# A minibinder on the surface of a fungal uridine/cytidine kinase

The binder covers a mostly helical surface of its target, a fungal uridine/cytidine kinase. The surface combines a long helix at the start of the sequence, shorter helices from much later in the chain, and neighboring strands and loops.

Target sequence: MAVDMMVQFIDKKLVEKSRHHREALSRLEAECKEQPLSDHVVVLNGTPQIKAMNTILQDIDTSAEDFIFYFDRLAALVLEQSLNNVQFESLSINTPQGREYKGLAPKGEVSAVIVLRGGSAFESALKRTIPDCRTGRLLIQSSFKTGEPELHYLKLPEDIATHESVLLLDTQMASGGAALMAVQVLVDHGVALDKIVLATYSAGRIGLHRLMTVFPEIKVVVVNILADQEQRWVEKRYFRC

Starting binder, 65 residues in three helices: SKREELWRLFFRILRYFPSFSESELRAFERRILDLVRSFGFSDKFYRMFKKIFSRILKPSRRLNR

Structure prediction before any mutation:
């Protein structure tokens, strides 16, 4: 009852503002373009090799086989960067030649949470990079009536709240709605925000701004940041649908 | 559940937040925080929303020039 009254209040305000919403979004887009990214956002575009692989992924003429091959390679780099979010402890070992090596070992467990269906494109790289990783799945779809995200399926490792890091996997973030809901689900299951890494291929600037405004403690690893929102396309090319 | 309804309400506000004035966003903040209290959610949950709205309500650097 109190929530219904609040929804009516918000909807009344939205009707009052609807004709100016596009203008407000345009202003926010311009402001976001001029603002620096959070230092919690890592953009993987700093080497010629990554740019070359990304060029292949972006090219409409790339074959399905080459798309999958280069996406899996790039996804592995995204995952490697994401794995830096755990704590590390000092570890001394002996090399095969008998020399002491002072290195690091990651501390604790890592989980992955796949935002279906697009996030499934990360599974091959995940298996190769972290073969024993406990994996959860979320199905979040936009309501055809409202465009708002809806959670349709949830399966998480039971002890996910104790894990040193949780990698939230989705190939594209457009408006940020699905990512926001995915993070909210993890928070409601006890995951600390600073343990969450959103690992993605492409992100819209507005969606990223929303995400970092609501949950500034999370980390984001991304290859492409787009000024405008883009329809989902990566999973169609990866899964040939 | 009451938690899911609260998040859905908040995400609707967030989706359209560039269209709302500061006074409207403060009214939304008040109402969300009142719901958190009336539903009996934790102080941690209350403080989380308070911090979120504080970040949403920060003035633009362009507006300060």
């Amino acid at each position: 009852m109190a929530v219904d009254m609040m929804v009516q209040f918000i909807d009344k305000k939205l009707v009052e503002k609807s004709r100016h919403h596009r203008e407000a979004l345009s202003r926010l887009e311009a402001e976001c373009k001029e603002q620096p990214l959070s230092d919690h956002v890592v953009v993987l575009n700093g080497t010629p090799q990554i740019k070359a692989m990304n060029t292949i992924l972006q090219d409409i003429d790339t074959s399905a086989e080459d798309f999958i091959f280069y996406f899996d390679r790039l996804a592995a780099l995204v995952l490697e960067q994401s794995l830096n979010n755990v704590q590390f402890e000092s570890l001394s070992i002996n090399t095969p030649q008998g020399r002491e090596y002072k290195g690091l070992a990651p501390k604790g467990e890592v989980s992955a949470v796949i935002v279906l269906r697009g996030g499934s494109a990360f599974e091959s790289a995940l298996k190769r990079t972290i073969p024993d990783c406990r994996t959860g799945r979320l199905l979040i779809q936009s309501s055809f009536k409202t465009g708002e995200p809806e959670l349709h399926y949830l399966k998480l490792p039971e002890d996910i709240a104790t894990h040193e890091s949780v990698l939230l996997l989705d190939t594209q973030m457009a408006s940020g709605g699905a990512a926001l809901m995915a993070v909210q689900v993890l928070v409601d299951h006890g995951v600390a925000l600073d343990k969450i890494v959103l690992a993605t291929y492409s992100a819209g600037r507005i969606g990223l701004h929303r995400l970092m405004t609501v949950f500034p403690e999370i980390k984001v690893v991304v290859v492409n940041i787009l000024a405008d929102q883009e329809q989902r396309w990566v999973e169609k090319r990866y899964f040939r649908c | 559940s009451k938690r899911e309804e609260l998040w859905r309400l908040f995400f609707r506000i967030l989706r359209y937040f560039p269209s709302f004035s500061e006074s409207e966003l403060r009214a939304f903040e008040r109402r969300i925080l009142d719901l958190v209290r009336s539903f009996g959610f934790s102080d941690k949950f209350y403080r989380m929303f308070k911090k979120i709205f504080s970040r949403i309500l920060k003035p633009s650097r362009r507006l300060n020039r």

Structures and outcomes here are all computed rather than measured, with each effect coming from a comparison of predicted interfaces. Every change is made in the binder, and each variant is built on and compared with the running best.

## 1. Trp7Phe

Trp7, in the binder's first helix, rests on target Gln184 and Phe215 and hydrogen-bonds to Asp188. The predicted effect of Trp7Phe on binding is strongly negative, and the starting design stays. The variant has no reliable placement on the target. Phenylalanine is smaller and cannot donate that hydrogen bond, which may matter with the surrounding residues as they are.

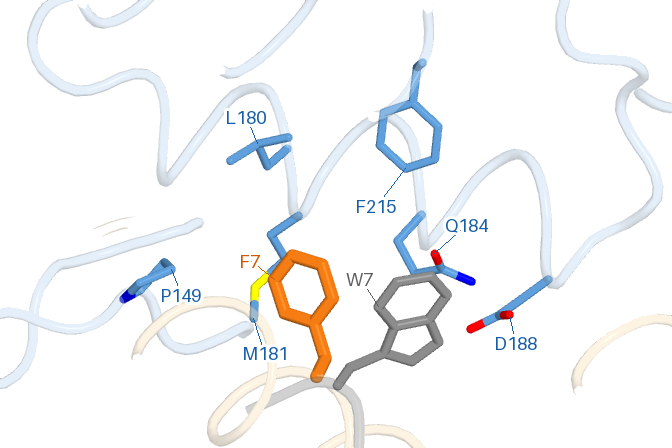
Trp7Phe near target Gln184, Asp188 and Phe215, with the old side chain gray, the new one orange and target residues blue. Throughout, dashed lines are the polar contacts of just the one model drawn; a bond that most other predictions lack is treated as absent in the text.

## 2. Glu24Asp

Glu24, in the second helix, forms salt bridges with target Lys13 and Lys17 but lies near the like-charged Glu16. With Glu24Asp in place, the binder is predicted to bind more tightly, and this becomes the running best. Aspartate keeps the salt bridges and nestles against Lys13, while binder Ala27 gains contact with target Phe9. The shorter side chain probably helps by holding its charge away from Glu16.

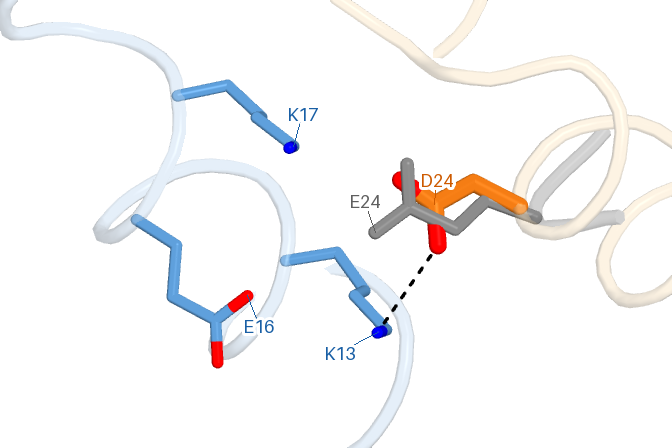
Glu24Asp beside target Lys13, Glu16 and Lys17.

## 3. Ser19Val

Ser19, at the end of the first helix, hydrogen-bonds to target His21. For predicted binding, Ser19Val is very harmful, and it is set aside. Valine touches target Lys17, His21 and Ala24, but the hydrogen bond goes, and binder Phe11 loses target Gln184. In this setting, the added nonpolar contact apparently does not cover those losses.

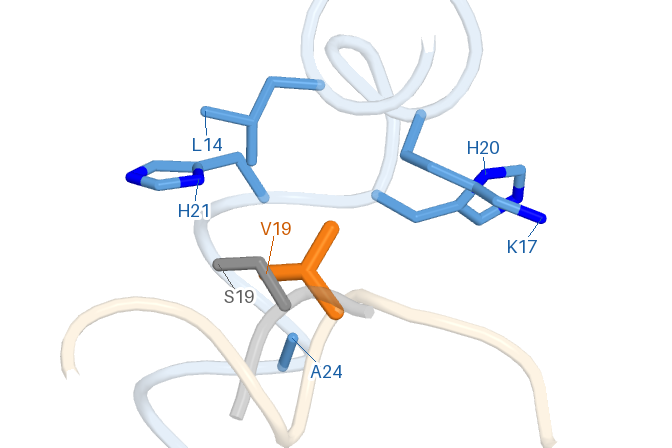
Ser19Val among target Lys17, His21 and Ala24.

## 4. Arg3His/Leu9Ser/Arg15Gln

In the first helix, Arg3 forms a salt bridge with target Asp188, and Leu9 lies against target Met6, Val7 and Ile10. Arg15 hydrogen-bonds to the target backbone at Thr146 and Gly147, and through its own backbone to Arg210. With these changes together, predicted binding worsens sharply, so none is kept. No dependable complex emerges. Charge, reach and hydrophobic bulk all diminish at once, and their shares cannot be separated.

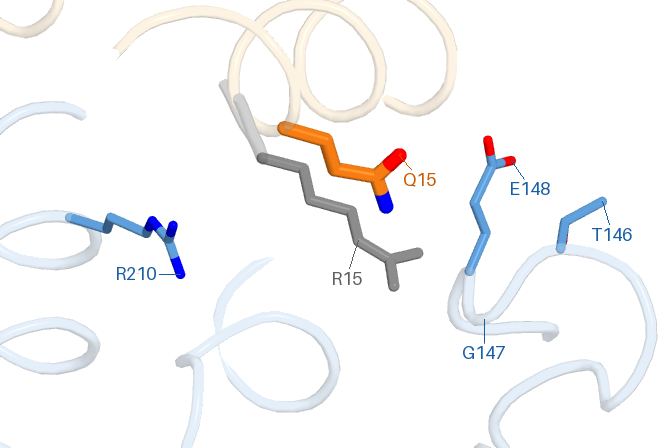
Arg15Gln, laid onto the earlier design's pose, near target Thr146, Gly147 and Arg210.

## 5. Trp7Tyr

Binder Trp7 still lies against target Gln184 and Phe215. Trp7Tyr greatly weakens predicted affinity and is dropped. Again the binder's position is uncertain. A hydroxyl does not rescue the smaller ring, which suggests that tryptophan's size or shape matters in this version of the binder.

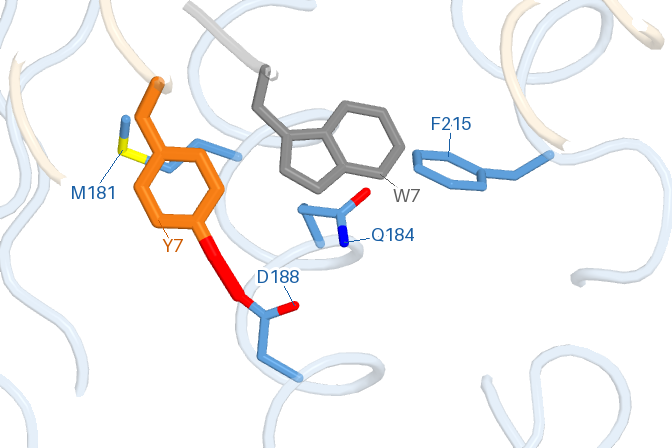
Trp7Tyr near target Gln184, Asp188 and Phe215.

## 6. Phe17Tyr/Met48Asn

Phe17, in the first helix, only grazes target Leu28, His209 and Arg210, while Met48, in the third, has no consistent partner. As a variant of the running best, Phe17Tyr/Met48Asn is a weaker binder in the prediction and is discarded. Tyr17 hydrogen-bonds to target His209, and Asn48 finds no partner. Binder Trp7, Phe11 and Ile52 lose target Phe215, Gln184 and Val214, respectively. Those losses may outweigh the gains, but the pair does not show which change causes them.

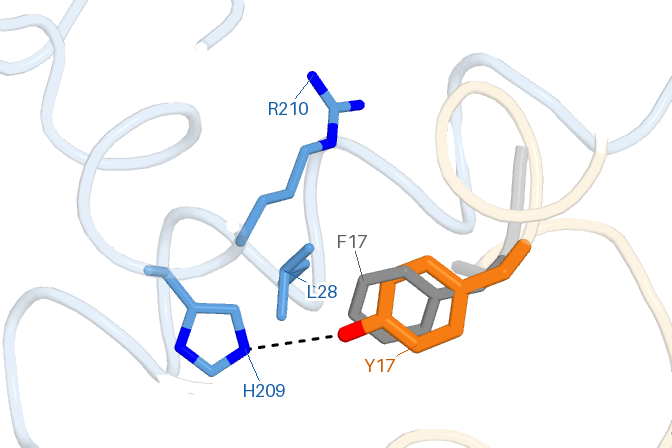
Phe17Tyr beside target Leu28, His209 and Arg210.

## 7. Leu9Ile

Binder Leu9 sits on target Met6, Val7 and Ile10. The computed effect of Leu9Ile on binding is roughly neutral, so leucine stays. Isoleucine shifts to target Val3 and Met6. This hydrophobic stretch of helix seems to accept either shape.

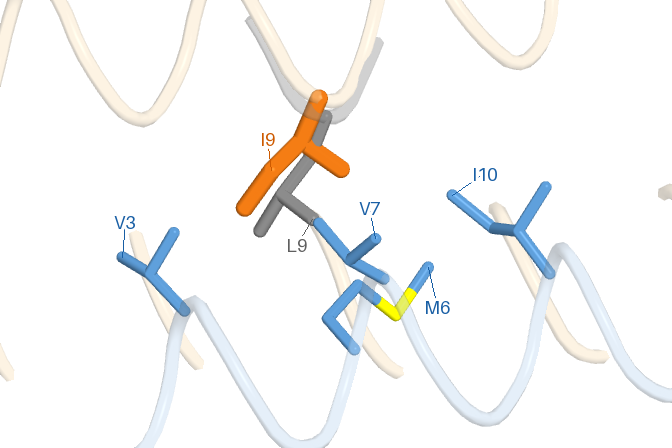
Leu9Ile against target Val3, Met6, Val7 and Ile10.

## 8. Glu4Tyr/Leu14Val/Phe17Tyr

Along the first helix, Glu4 has no lasting contact, Leu14 touches target Leu180 and Val214, and Phe17 skims target Leu28, His209 and Arg210. Once these changes are made, the binder is expected to bind more tightly, and all are carried forward. Tyr4 meets target Leu151 and Met181 and hydrogen-bonds to the Leu151 backbone. Val14 contacts target Arg210 and Val214, and Tyr17 hydrogen-bonds to His209. The tyrosines plausibly help by extending the interface, though no change is isolated.

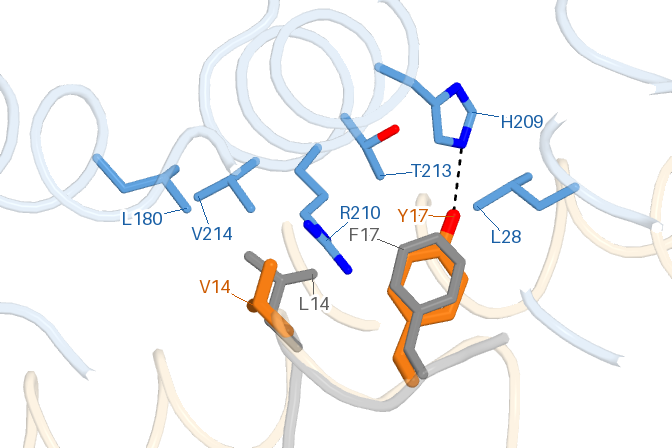
Leu14Val and Phe17Tyr near target Leu180, His209, Arg210 and Val214.

## 9. Ile52Met

Ile52, in the third helix, leans on target Val214. For modelled binding, Ile52Met is harmful, and isoleucine is retained. Methionine also reaches target Phe215, but binder Trp7 loses that residue and Tyr4 loses its hydrogen bond. The longer side chain may gain its contact by displacing others.

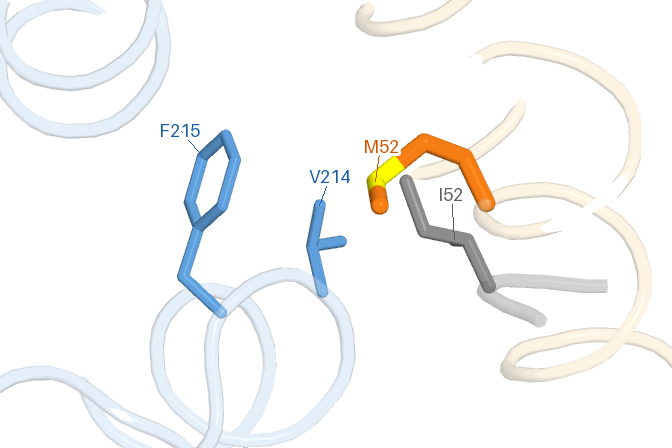
Ile52Met beside target Val214 and Phe215.

## 10. Trp7Phe/Ser19Val

Binder Trp7 contacts target Gln184 and Phe215 and hydrogen-bonds to Asp188, while Ser19 hydrogen-bonds to target His21. With this pair, predicted binding improves, giving a new running best. Phe7 lies along target Met181, Gln184, Val185 and Asp188, and Val19 meets target His20, Glu23 and Ala24. Binder Arg8 gains target Glu148 and Pro149.

Each change fared very badly alone, but that was before Tyr4, Val14 and Tyr17 arrived. Either those neighbors or the pairing itself may let the first helix settle differently. A substitution's effect can depend on the sequence around it.

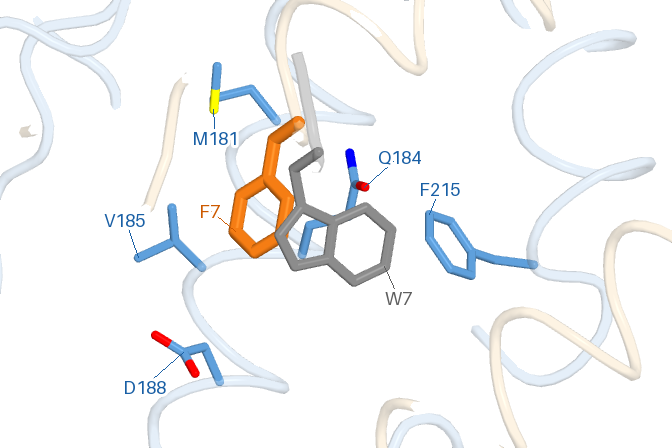
Trp7Phe against target Met181, Gln184, Val185 and Asp188.

## 11. Met48Asn

Binder Met48 now occupies a hydrophobic patch formed by target Val187, Leu193 and Phe215. Met48Asn is predicted to weaken affinity greatly and is rejected. Asparagine only brushes Val187, and binder Arg15 loses its hydrogen bond to target Gly147. A short polar side chain probably leaves the patch uncovered. This change may also have hurt variant 6, although Met48 had no consistent contact then.

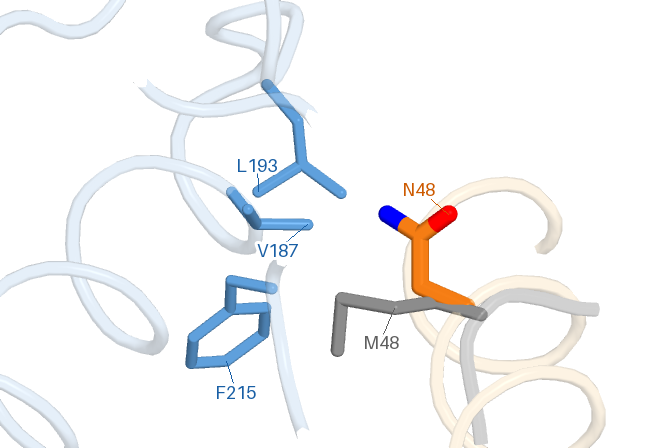
Met48Asn facing target Val187, Leu193 and Phe215.

## 12. Pro59Ala

Pro59, in the third helix, makes no persistent contact with the target. Pro59Ala is a stronger predicted binder than the running best and replaces it. Alanine just grazes target Thr213, too little to explain the gain. Elsewhere, binder Phe11 picks up target Ser175, and Tyr17 regains its hydrogen bond to His209. Proline disrupts helical hydrogen bonding, so its removal may help the helix seat itself.

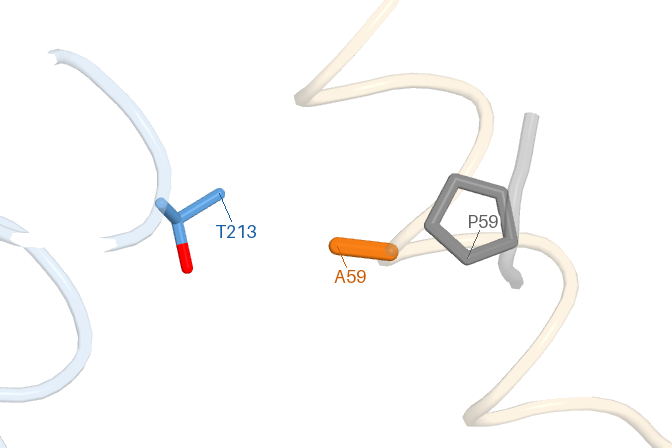
Pro59Ala near target Thr213, with the old binder laid onto the new pose.

## 13. Arg12Lys

Arg12, in the first helix, touches target Ile10 and forms salt bridges with Asp11 and Glu148. The predicted effect of Arg12Lys is about neutral, and arginine remains. Lysine preserves these contacts, suggesting that either long, positive side chain serves.

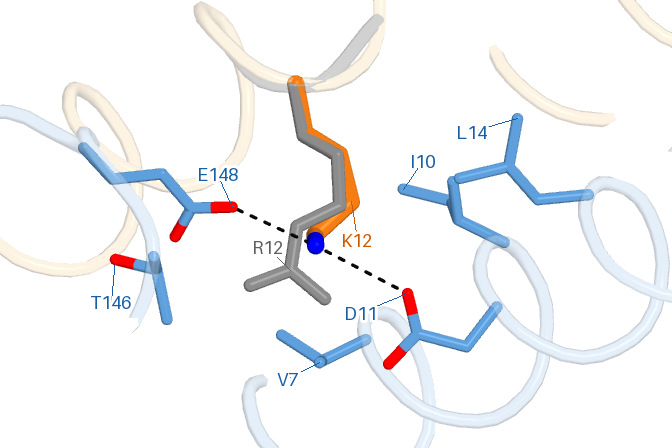
Arg12Lys among target Ile10, Asp11 and Glu148.

## 14. Phe45His

Phe45, in the third helix, lies over target Val187 and Asp188. With Phe45His, the binder is predicted to bind more loosely, so phenylalanine stays. Histidine touches the same residues, while binder Phe11 loses target Ser175. The local contacts do not explain the decline, though a more polar ring may suit Val187 less well.

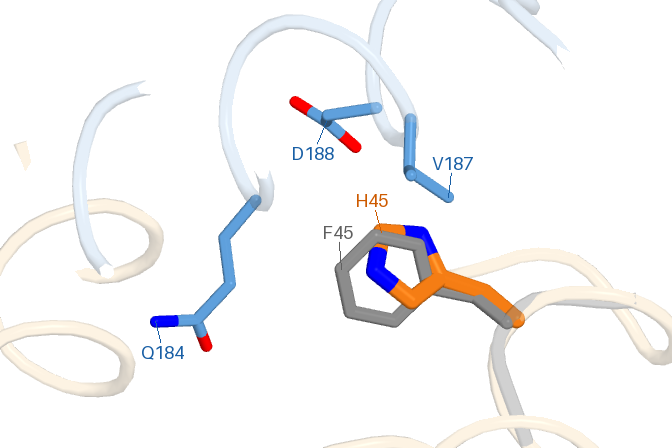
Phe45His over target Val187 and Asp188.

## 15. Arg62Leu

Arg62, late in the third helix, touches target Glu31. For predicted binding, Arg62Leu is essentially inconsequential, and it is not taken up. Leucine has no regular partner, so this peripheral contact appears dispensable.

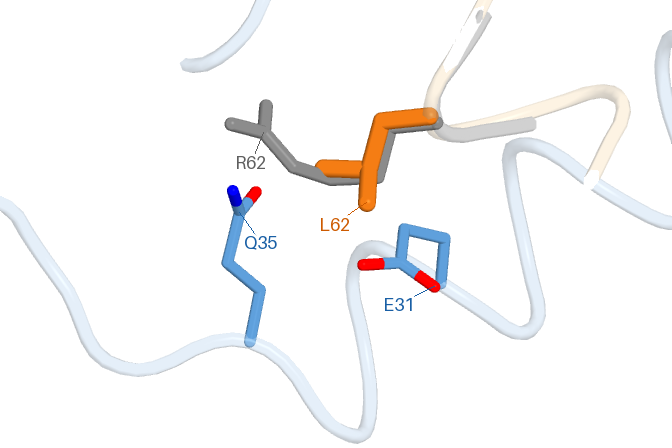
Arg62Leu near target Glu31 and Gln35.

## 16. Glu5Arg

Glu5, early in the first helix, rests against target Val3. With Glu5Arg, modelled binding worsens, and glutamate is kept. Arginine hardly reaches Val3, binder Phe7 loses target Val185 and Asp188, and binder Arg15 sits close to the like-charged target Arg210. Reversing the charge may shift the helix unfavorably.

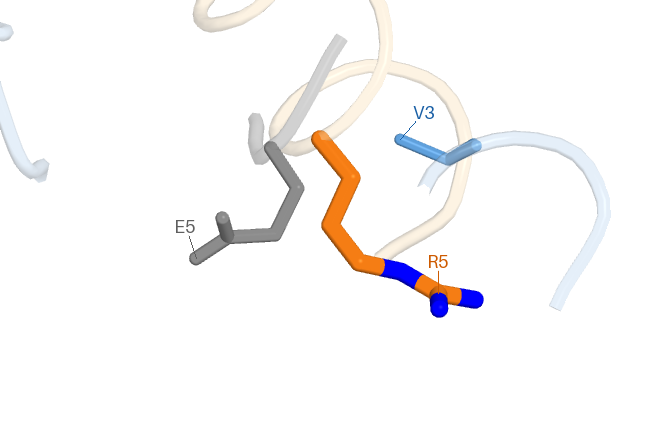
Glu5Arg beside target Val3.

## 17. Phe10Met/Arg15Gly/Lys44Phe

In the first helix, Phe10 contacts target Gln184 and Val214, while Arg15 touches target Arg210 and hydrogen-bonds to the Thr146 backbone. Lys44, in the third, skims target Gly190. This combination severely weakens predicted affinity and is left behind. The complex cannot be placed with confidence. Losing an aromatic ring and introducing helix-destabilizing glycine are both plausible causes, but neither is isolated.

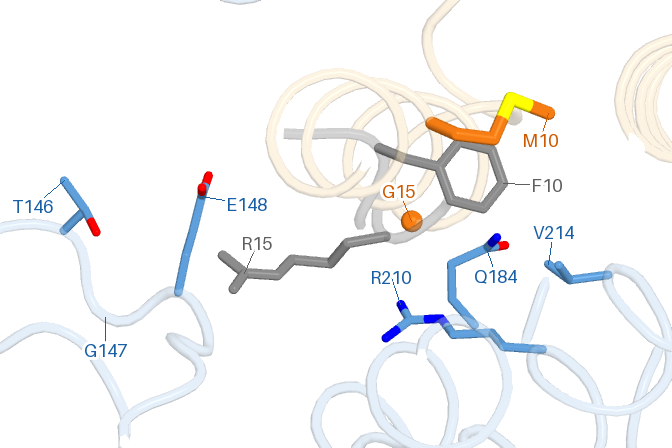
Arg15Gly and Phe10Met near target Thr146, Gln184, Arg210 and Val214.

## The resulting design

The overall best is variant 12, which carries Glu4Tyr/Trp7Phe/Leu14Val/Phe17Tyr/Ser19Val/Glu24Asp/Pro59Ala. It is predicted to bind far better than the starting design, with a confidently modelled interface.

Final sequence: SKRYELFRLFFRIVRYYPVFSESDLRAFERRILDLVRSFGFSDKFYRMFKKIFSRILKASRRLNR

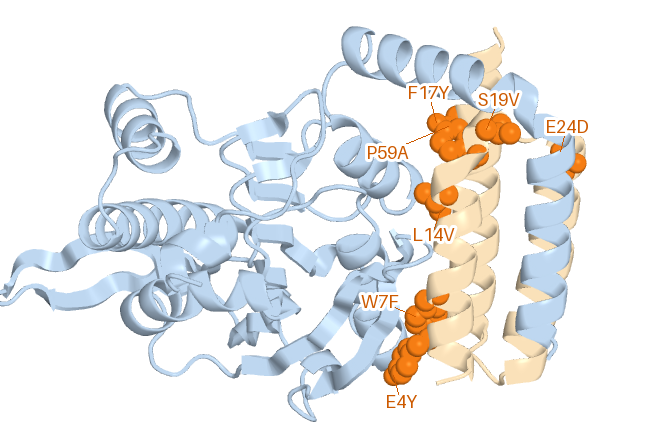
The whole final complex, with the target pale blue, the binder pale orange and side chains that differ from the start as orange spheres.

## What the predictions favor

The predictions favor broad hydrophobic coverage. Binder Leu9, Ile13, Phe28 and Leu35 cover the target's first helix from Ala2 to Lys13, and isoleucine also serves at binder position 9. Aromatic rings at binder positions 7, 10, 11 and 45 line the target helix running from Gly177 to Asp188. Binder Met48 covers target Val187, Leu193 and Phe215, with Ile52 alongside on Val214. Polar replacements at 45 and 48, and methionine at 52, are best avoided.

Around this core, the modelled interface suits a short acid at binder position 24 for target Lys13 and Lys17, and a long positive side chain at 12 for target Asp11 and Glu148. Glutamate is preferred to arginine at binder position 5, and alanine to proline at 59, while 62 appears tolerant. Arg15 is prudent to keep, although it was only replaced alongside other residues.

Finally, some preferences are supported only in combination. Binder Tyr4, Val14 and Tyr17 help as a group, and Phe7 and Val19 are favored as a pair in their company. Neither member of that pair should be assumed to help on its own.